Mutating a nanobody against a Vibrio transcriptional regulator

The target is a helix-turn-helix transcriptional regulator from Vibrio parahaemolyticus.

Target sequence: MELSKPTKLLATGKVLELLGVSRSSLDKLGQDGKFPKPLRVVKNRNSWPDSEVRMMILVFSSDASDDVIKSKVKEIEEARKGLI

Starting nanobody (numbered sequentially along the chain): QVQLVETGGGLVQTGGSLRLSCKASGRTSSITVSGWFRQAPGKERDFVAKIVRKLGITTYADSVKGRFTISRDNASNMVYLLMNNLKPEDTAVYYCAALVSEYTLNITLENVAYWGQGTQVTVSS

Predicted structure:
Amino acid sequence: MELSKPTKLLATGKVLELLGVSRSSLDKLGQDGKFPKPLRVVKNRNSWPDSEVRMMILVFSSDASDDVIKSKVKEIEEARKGLI
Amino acid sequence: QVQLVETGGGLVQTGGSLRLSCKASGRTSSITVSGWFRQAPGKERDFVAKIVRKLGITTYADSVKGRFTISRDNASNMVYLLMNNLKPEDTAVYYCAALVSEYTLNITLENVAYWGQGTQVTVSS
Repeated sequence: MELSKPTKLLATGKVLELLGVSRSSLDKLGQDGKFPKPLRVVKNRNSWPDSEVRMMILVFSSDASDDVIKSKVKEIEEARKGLI
Repeated sequence: QVQLVETGGGLVQTGGSLRLSCKASGRTSSITVSGWFRQAPGKERDFVAKIVRKLGITTYADSVKGRFTISRDNASNMVYLLMNNLKPEDTAVYYCAALVSEYTLNITLENVAYWGQGTQVTVSS
């Protein structure tokens, strides 16, 4: 994540495109704690910061275990609370 | 730096089955997505199936859903395509493909980093 750039929010469709997965696969990842929960800036519209999606792609591209993946998701969601 | 080698192609009758194999060698840890594409005579090369290396998440072209299964062997750098209930329209050269990307897990013709040599599958009527 670049500190000087505003965060872009990605809608579900763009996230599905970047991950190359179905909506049900994305939902399963979320249920399993392997993908950050969406933000709901607008009622009934899921979104994700683009930086978080890219971090998860990097993690999925690594030799990370399931436990490491889940730990990264927790780290991402904790950072949303304004902690630096 | 990655080499992909397909085997398992051949001639099969309509309704039959084949299993294609793809052996990856070299810097295989860089592969993020493995996939299969196919090219029928006179057609463009087209997506068949993919598997995300670490998560095992699979995606299929609509034309093969329910008939084809992509999988990976945990003990080796092997990727398989099990093709059941084959139809004459499945006749094509099948190519193993690998994506190396930090930006997307959506493998396309434009972003494939490594291709295999192809293996012919012919489905007779």

Every structure and outcome here is a prediction from a modeled interface, not a measurement.

1. Problem: What happens when the nanobody changes T to A at position 59 in CDR2 and L to W at position 105 in CDR3? Solution: The pair is a predicted loss, and the variant cannot be placed reliably. Originally, T59 hydrogen-bonds to the backbone of target G20, while L105 makes a backbone-to-backbone bond with target L18 and packs against target L19, I57 and F60. Alanine lacks the hydroxyl and tryptophan may be too bulky, so either could be responsible.

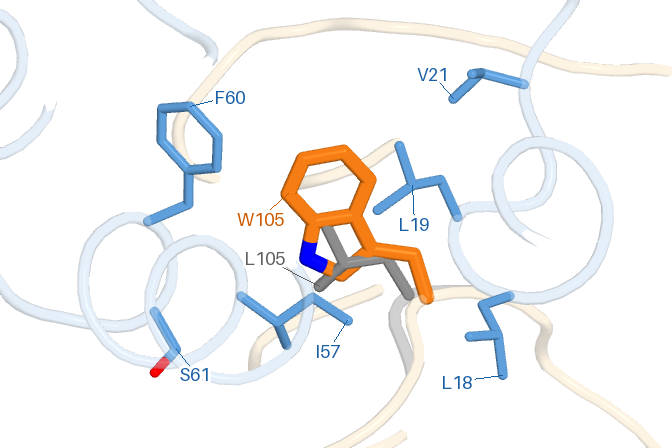
L to W at position 105 near target L18, L19, I57 and F60, with the old side chain gray, the new one orange and target residues blue. The close-ups each come from a single predicted structure, whose polar contacts are dashed; the text goes by what most predictions agree on, which may be fewer bonds.

2. Problem: How do T to H at position 32 in CDR1 and S to Y at position 101 in CDR3 fare together? Solution: They score below the starting design. T32 rests against target S61, which binder S101 only grazes. Two rings might crowd that spot, but the modeled complex is too uncertain to tell.

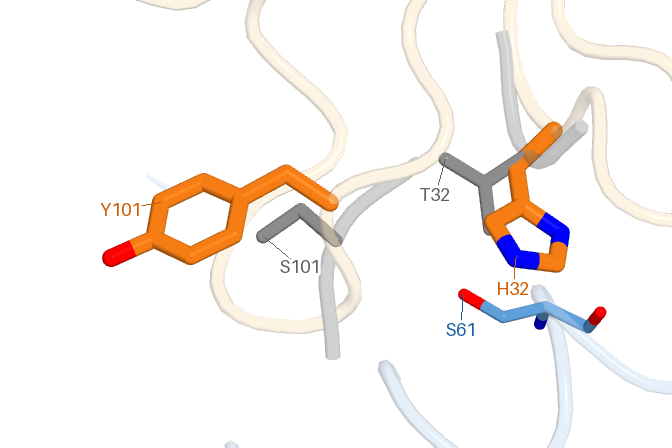
T to H at position 32 and S to Y at position 101, beside target S61.

3. Problem: What does K to Y at position 50 in CDR2 do? Solution: It is predicted to be deleterious and yields no dependable pose. K50 lies against target G20 and hydrogen-bonds to its backbone. A rigid ring probably cannot deliver a donor to that spot as the flexible lysine does.

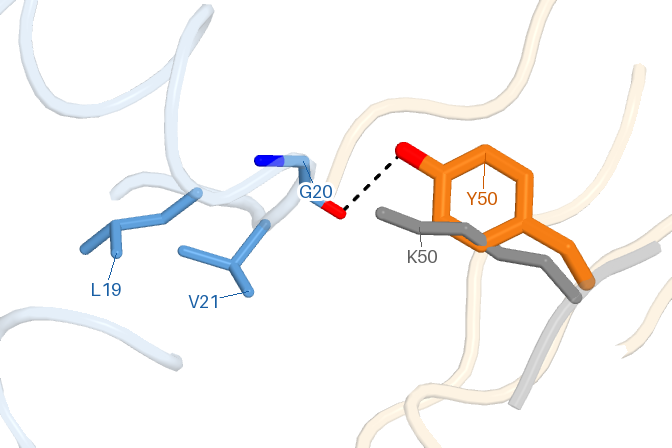
K to Y at position 50, near target L19, G20 and V21.

4. Problem: Within CDR3, what comes of S to D at position 101 plus T to I at position 104? Solution: The predicted loss is large, and the binding mode is unclear. T104 hydrogen-bonds to the backbone of target L18, and isoleucine has no hydroxyl to offer. Aspartate also adds a charge where serine brushed target S61, so the cause remains ambiguous.

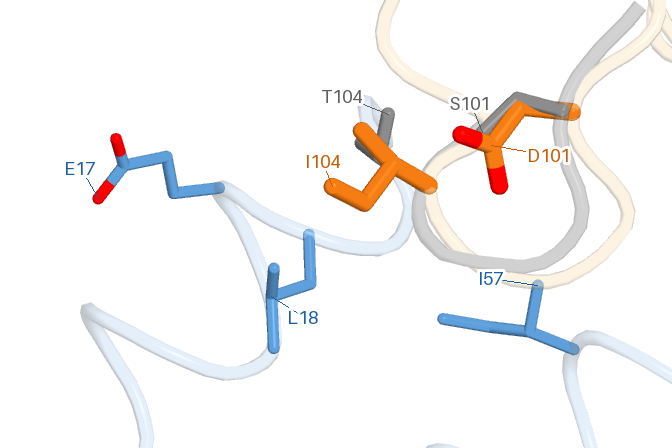
S to D at position 101 and T to I at position 104, overlaid on the earlier pose with target E17, L18 and I57.

5. Problem: Suppose we change L to I at position 55 in CDR2 and L to I at position 105. What follows? Solution: The variant scores below the best design so far, with no trustworthy placement. L55 packs against target L29 and F60, and L105 also reaches F60. Isoleucine is similarly hydrophobic but branches nearer the backbone, suggesting that shape matters at one or both sites.

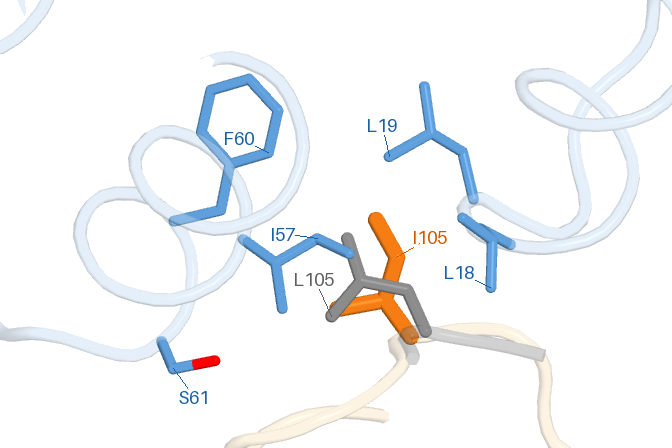
L to I at position 105, among target L18, L19, I57, F60 and S61.

6. Problem: How does CDR2 respond to K to N at position 50 and L to W at position 55? Solution: A loss is predicted, and the pose is uncertain. Asparagine may be too short to reach target G20 as K50 does, and tryptophan may overfill the space L55 occupies by target L29 and F60. Their effects cannot be separated.

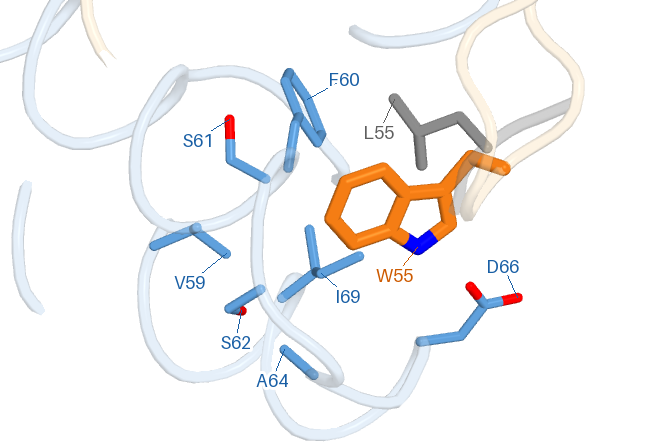
L to W at position 55, near target F60, S61, A64 and I69.

7. Problem: What about T to Y at position 104 together with L to I at position 105? Solution: This variant scores far below the best design so far and has no reliable pose. Both original residues hydrogen-bond to the backbone of target L18. Tyrosine carries its hydroxyl much farther out than threonine, and isoleucine reshapes the neighboring hydrophobic contact; either may unsettle the loop.

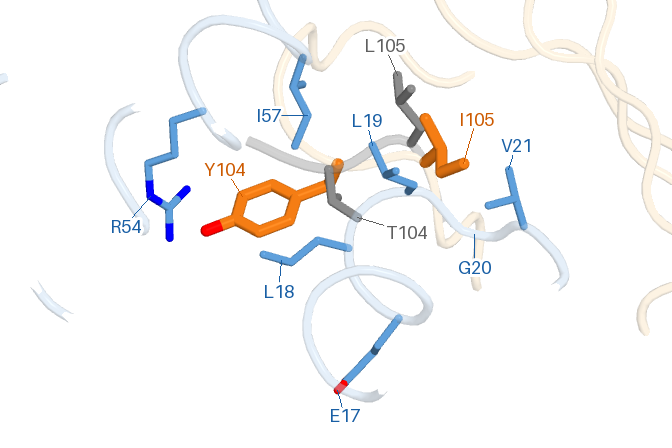
T to Y at position 104 and L to I at position 105, overlaid on the earlier pose by target E17 through V21.

8. Problem: What is the effect of E to P at position 102 in CDR3? Solution: It is predicted to be neutral, so the starting design stays. E102 packs against target L58, whereas proline only skims target I57 and L58. Neither the charge nor that packing appears essential.

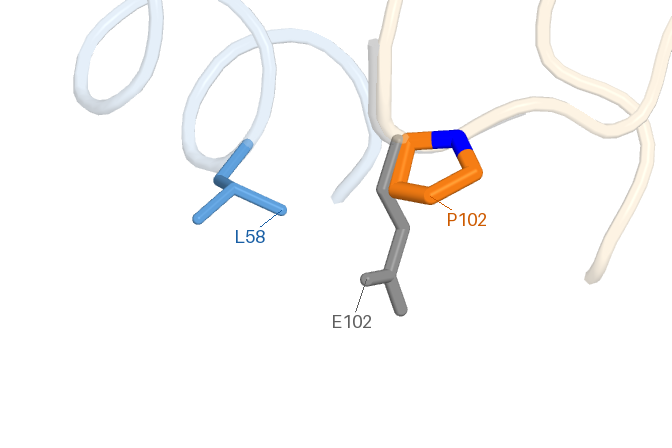
E to P at position 102, beside target L58.

9. Problem: What if K to Y at position 50 is paired with Y to G at position 103 in CDR3? Solution: The pair is predicted to be deleterious, with the binding mode unresolved. The lysine that bonds to target G20 is gone, as is a ring that lightly touches target L18 and I57. Since the mutation at 50 is a predicted loss alone, we learn little about 103.

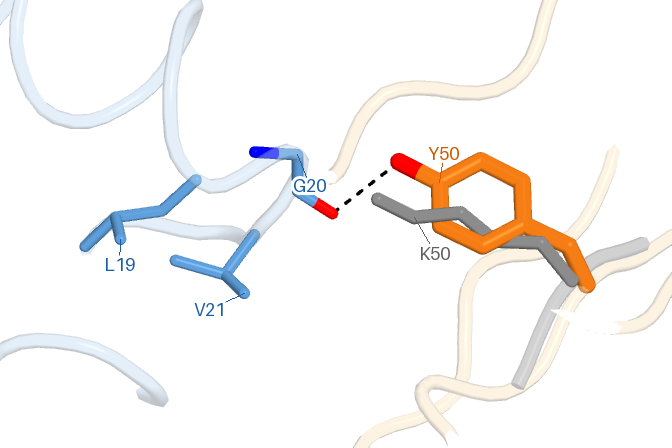
K to Y at position 50, with target L19, G20 and V21.

10. Problem: How does N to I at position 106 in CDR3 fare? Solution: It brings a large predicted loss, and the model cannot settle on a pose. N106 hydrogen-bonds to the backbone of target E17 and sits against target G20. Isoleucine has no polar group, which likely suits this exposed backbone poorly.

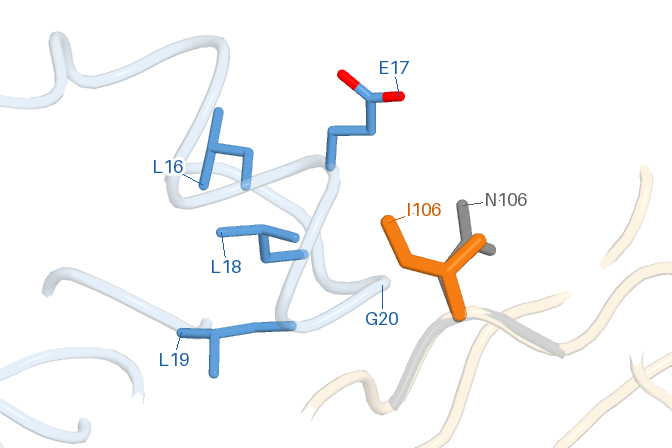
N to I at position 106, overlaid on the earlier pose by target L16 through G20.

11. Problem: What does L to D at position 105 do by itself? Solution: It is predicted to be strongly deleterious, leaving no credible placement. Leucine nestles among target L19, I57 and F60. Aspartate offers less nonpolar surface, and burying its charge there would probably be costly.

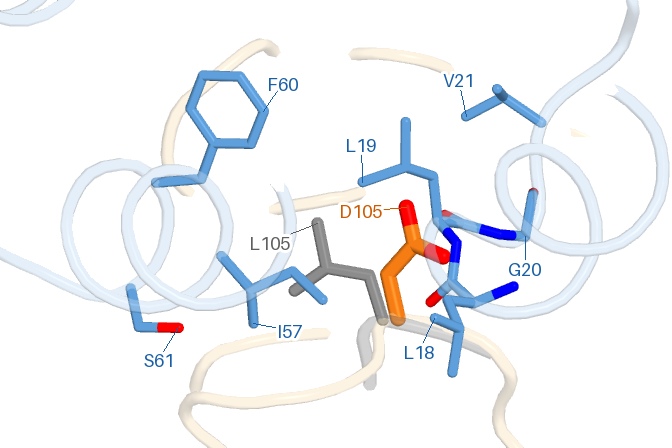
L to D at position 105, overlaid on the earlier pose near target L19, I57 and F60.

12. Problem: Now take I to G at position 57 in CDR2 and L to R at position 105. What results? Solution: The predicted loss is again large, and the pose doubtful. Binder I57 packs against target V21, S25 and L29, which glycine has no side chain to cover. Arginine meanwhile puts a charge in the hydrophobic site of L105. Both plausibly contribute.

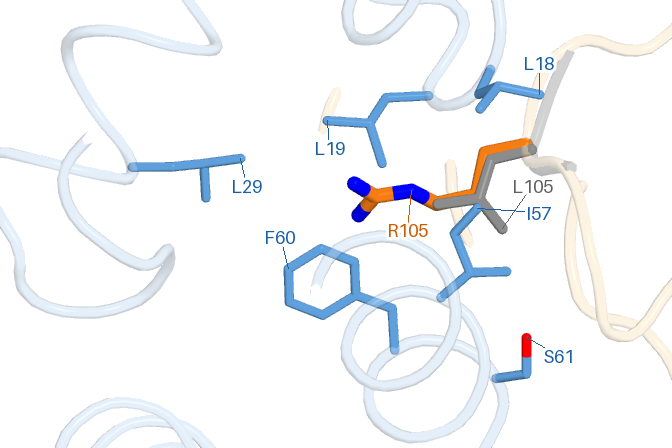
L to R at position 105, overlaid on the earlier pose near target L19, L29, I57 and F60.

13. Problem: What follows from R to K at position 53 in CDR2 and E to N at position 102? Solution: Together they give a predicted gain, and both are carried forward. R53 formed a salt bridge with target D63, yet K53 has no lasting target contact. N102 packs against target L58 as glutamate did. These contacts do not explain the gain, and neither mutation can take sole credit, but the salt bridge appears dispensable.

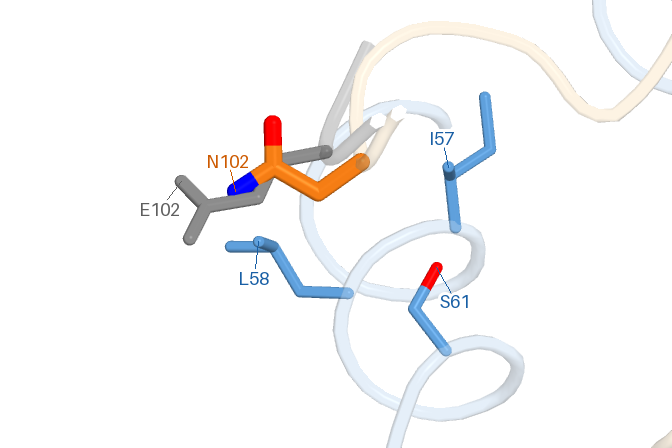
E to N at position 102, near target I57, L58 and S61.

14. Problem: On this background, how does N to R at position 106 fare? Solution: It scores far below the best design so far and cannot be positioned with confidence. Arginine can donate hydrogen bonds, but is probably too long to reproduce asparagine's bond to target E17 and its fit against G20. Polarity alone seems insufficient.

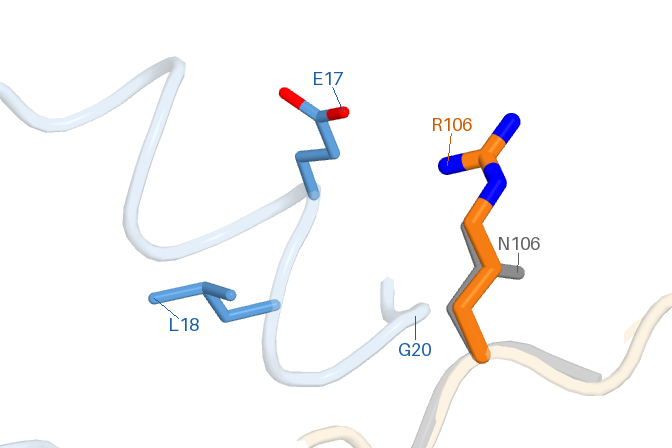
N to R at position 106, near target E17, L18 and G20.

15. Problem: What happens with L to M at position 105? Solution: The result is a predicted loss. Methionine keeps the backbone bond with target L18 and the packing against L19 and F60, but binder K54 in CDR2 stops packing against target F60. The local contacts give no reason for the loss; perhaps the unbranched chain fits less snugly and disturbs the surroundings.

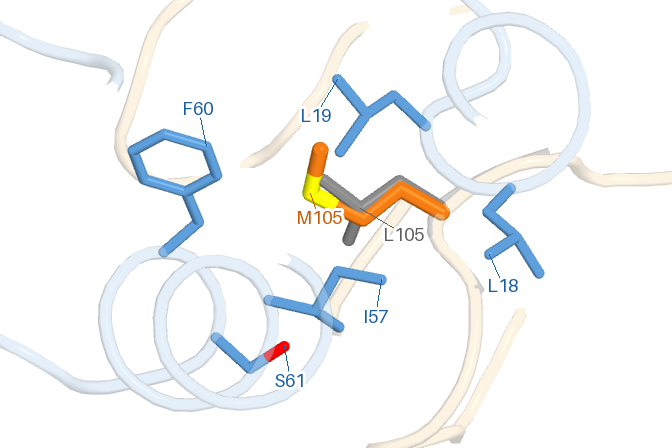
L to M at position 105, among target L18, L19, I57, F60 and S61.

16. Problem: What does N to S at position 102 do? Solution: It is predicted to be beneficial and joins the best design so far. Asparagine's packing against target L58 gives way to glancing contacts with target I57, L58 and S61. Proline also made only light contact and was predicted to be neutral, so the contacts leave this gain unexplained.

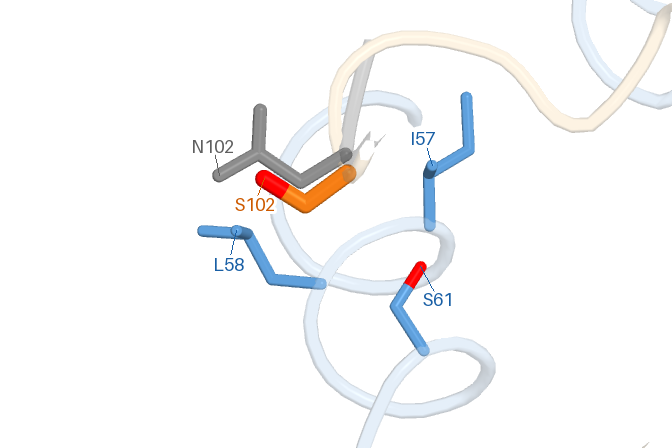
N to S at position 102, near target I57, L58 and S61.

17. Problem: And N to A at position 106? Solution: A large loss is predicted. Alanine merely brushes target E17 through G20, without asparagine's hydrogen bond or close packing. With isoleucine and arginine also scoring far below it, asparagine seems to supply both a suitable length and a needed polar group.

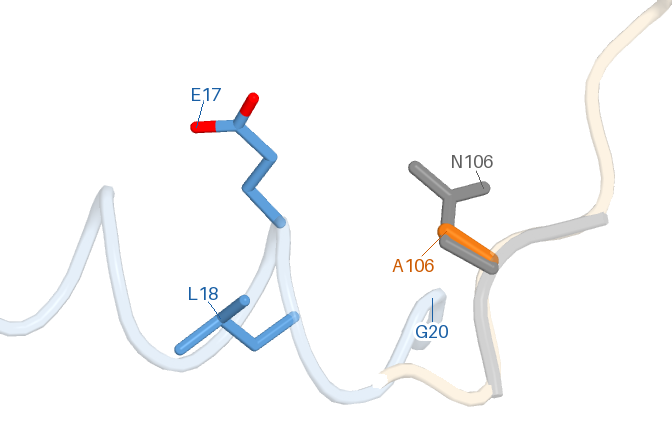
N to A at position 106, near target E17, L18 and G20.

18. Problem: What is the effect of V to Q at position 52 in CDR2? Solution: The variant scores above the best design so far and replaces it. Valine had no consistent target contact, whereas glutamine hydrogen-bonds to the backbone of target L19. That bond apparently outweighs the packing lost elsewhere, between binder K54 and target D63 and I69, and between binder L105 and target I57.

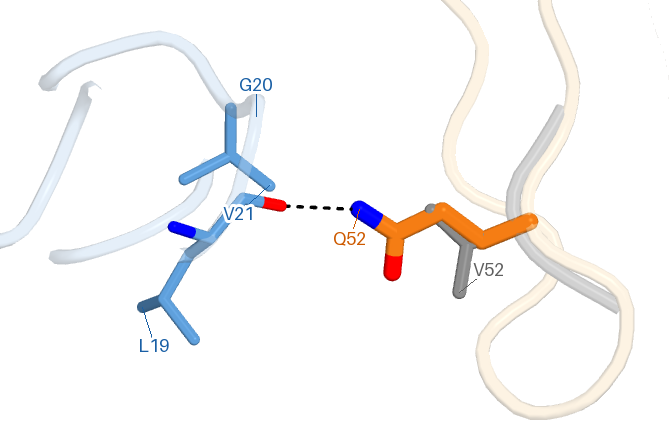
V to Q at position 52, near target L19, G20 and V21.

19. Problem: How does S to I at position 101 fare? Solution: It is a predicted gain and is kept. Serine scarcely reached target S61, while isoleucine packs against it, and binder K54 regains its packing against target D63. The added nonpolar bulk probably fills a gap. Tyrosine and aspartate appeared here only in pairs, so they offer no clean comparison.

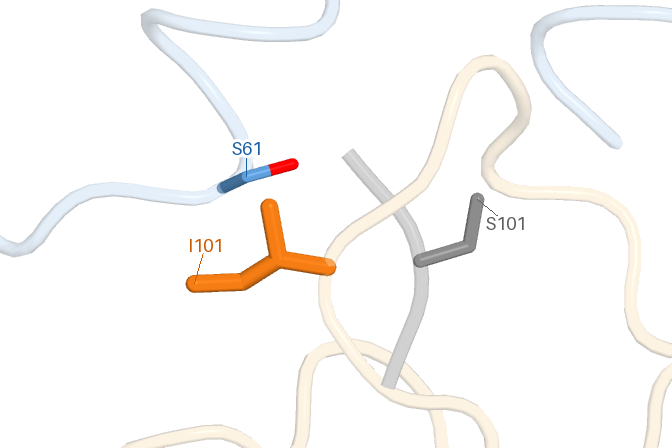
S to I at position 101, beside target S61.

The best design overall carries V to Q at position 52, R to K at position 53, S to I at position 101 and E to S at position 102. It scores far above the start, and its interface is modeled with confidence.

Final sequence: QVQLVETGGGLVQTGGSLRLSCKASGRTSSITVSGWFRQAPGKERDFVAKIQKKLGITTYADSVKGRFTISRDNASNMVYLLMNNLKPEDTAVYYCAALVISYTLNITLENVAYWGQGTQVTVSS

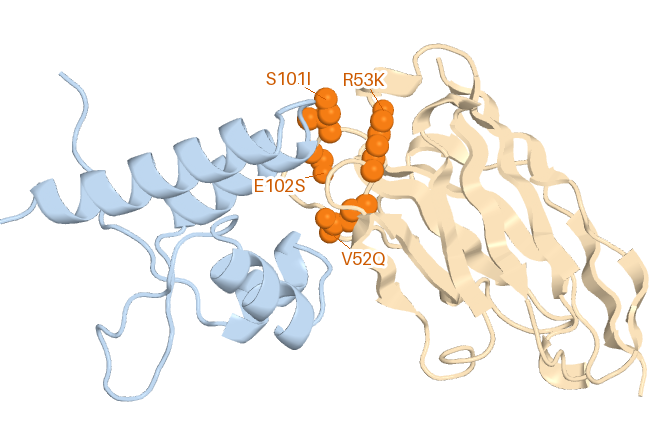
The final complex, with the target pale blue, the binder pale orange and side chains that differ from the start as orange spheres.

What does this target want? The predictions favor polar side chains that reach the backbone of its E17 to G20 stretch: binder N106 to E17, T104 to L18, Q52 to L19 and K50 to G20. Single mutations support the choices at 50, 52 and 106, while the evidence at 104 comes only from pairs.

They also favor closely fitted hydrophobic residues alongside. Binder L105 covers target L19 and F60 while bonding to the L18 backbone, and even methionine scores below it. Binder L55 and I57 cover the patch formed by target V21, S25, L29 and F60, though neither is tested alone. At the edge, isoleucine is favored at 101, joining binder T32 against target S61, and serine at 102. Binder K54 lies along target F60, D63 and I69 and bonds to the A64 backbone, with no apparent need for a salt bridge from position 53.

The changes to avoid, by these predictions, are a ring at position 50, any tested replacement of N106, and a different shape or, above all, a charge at position 105.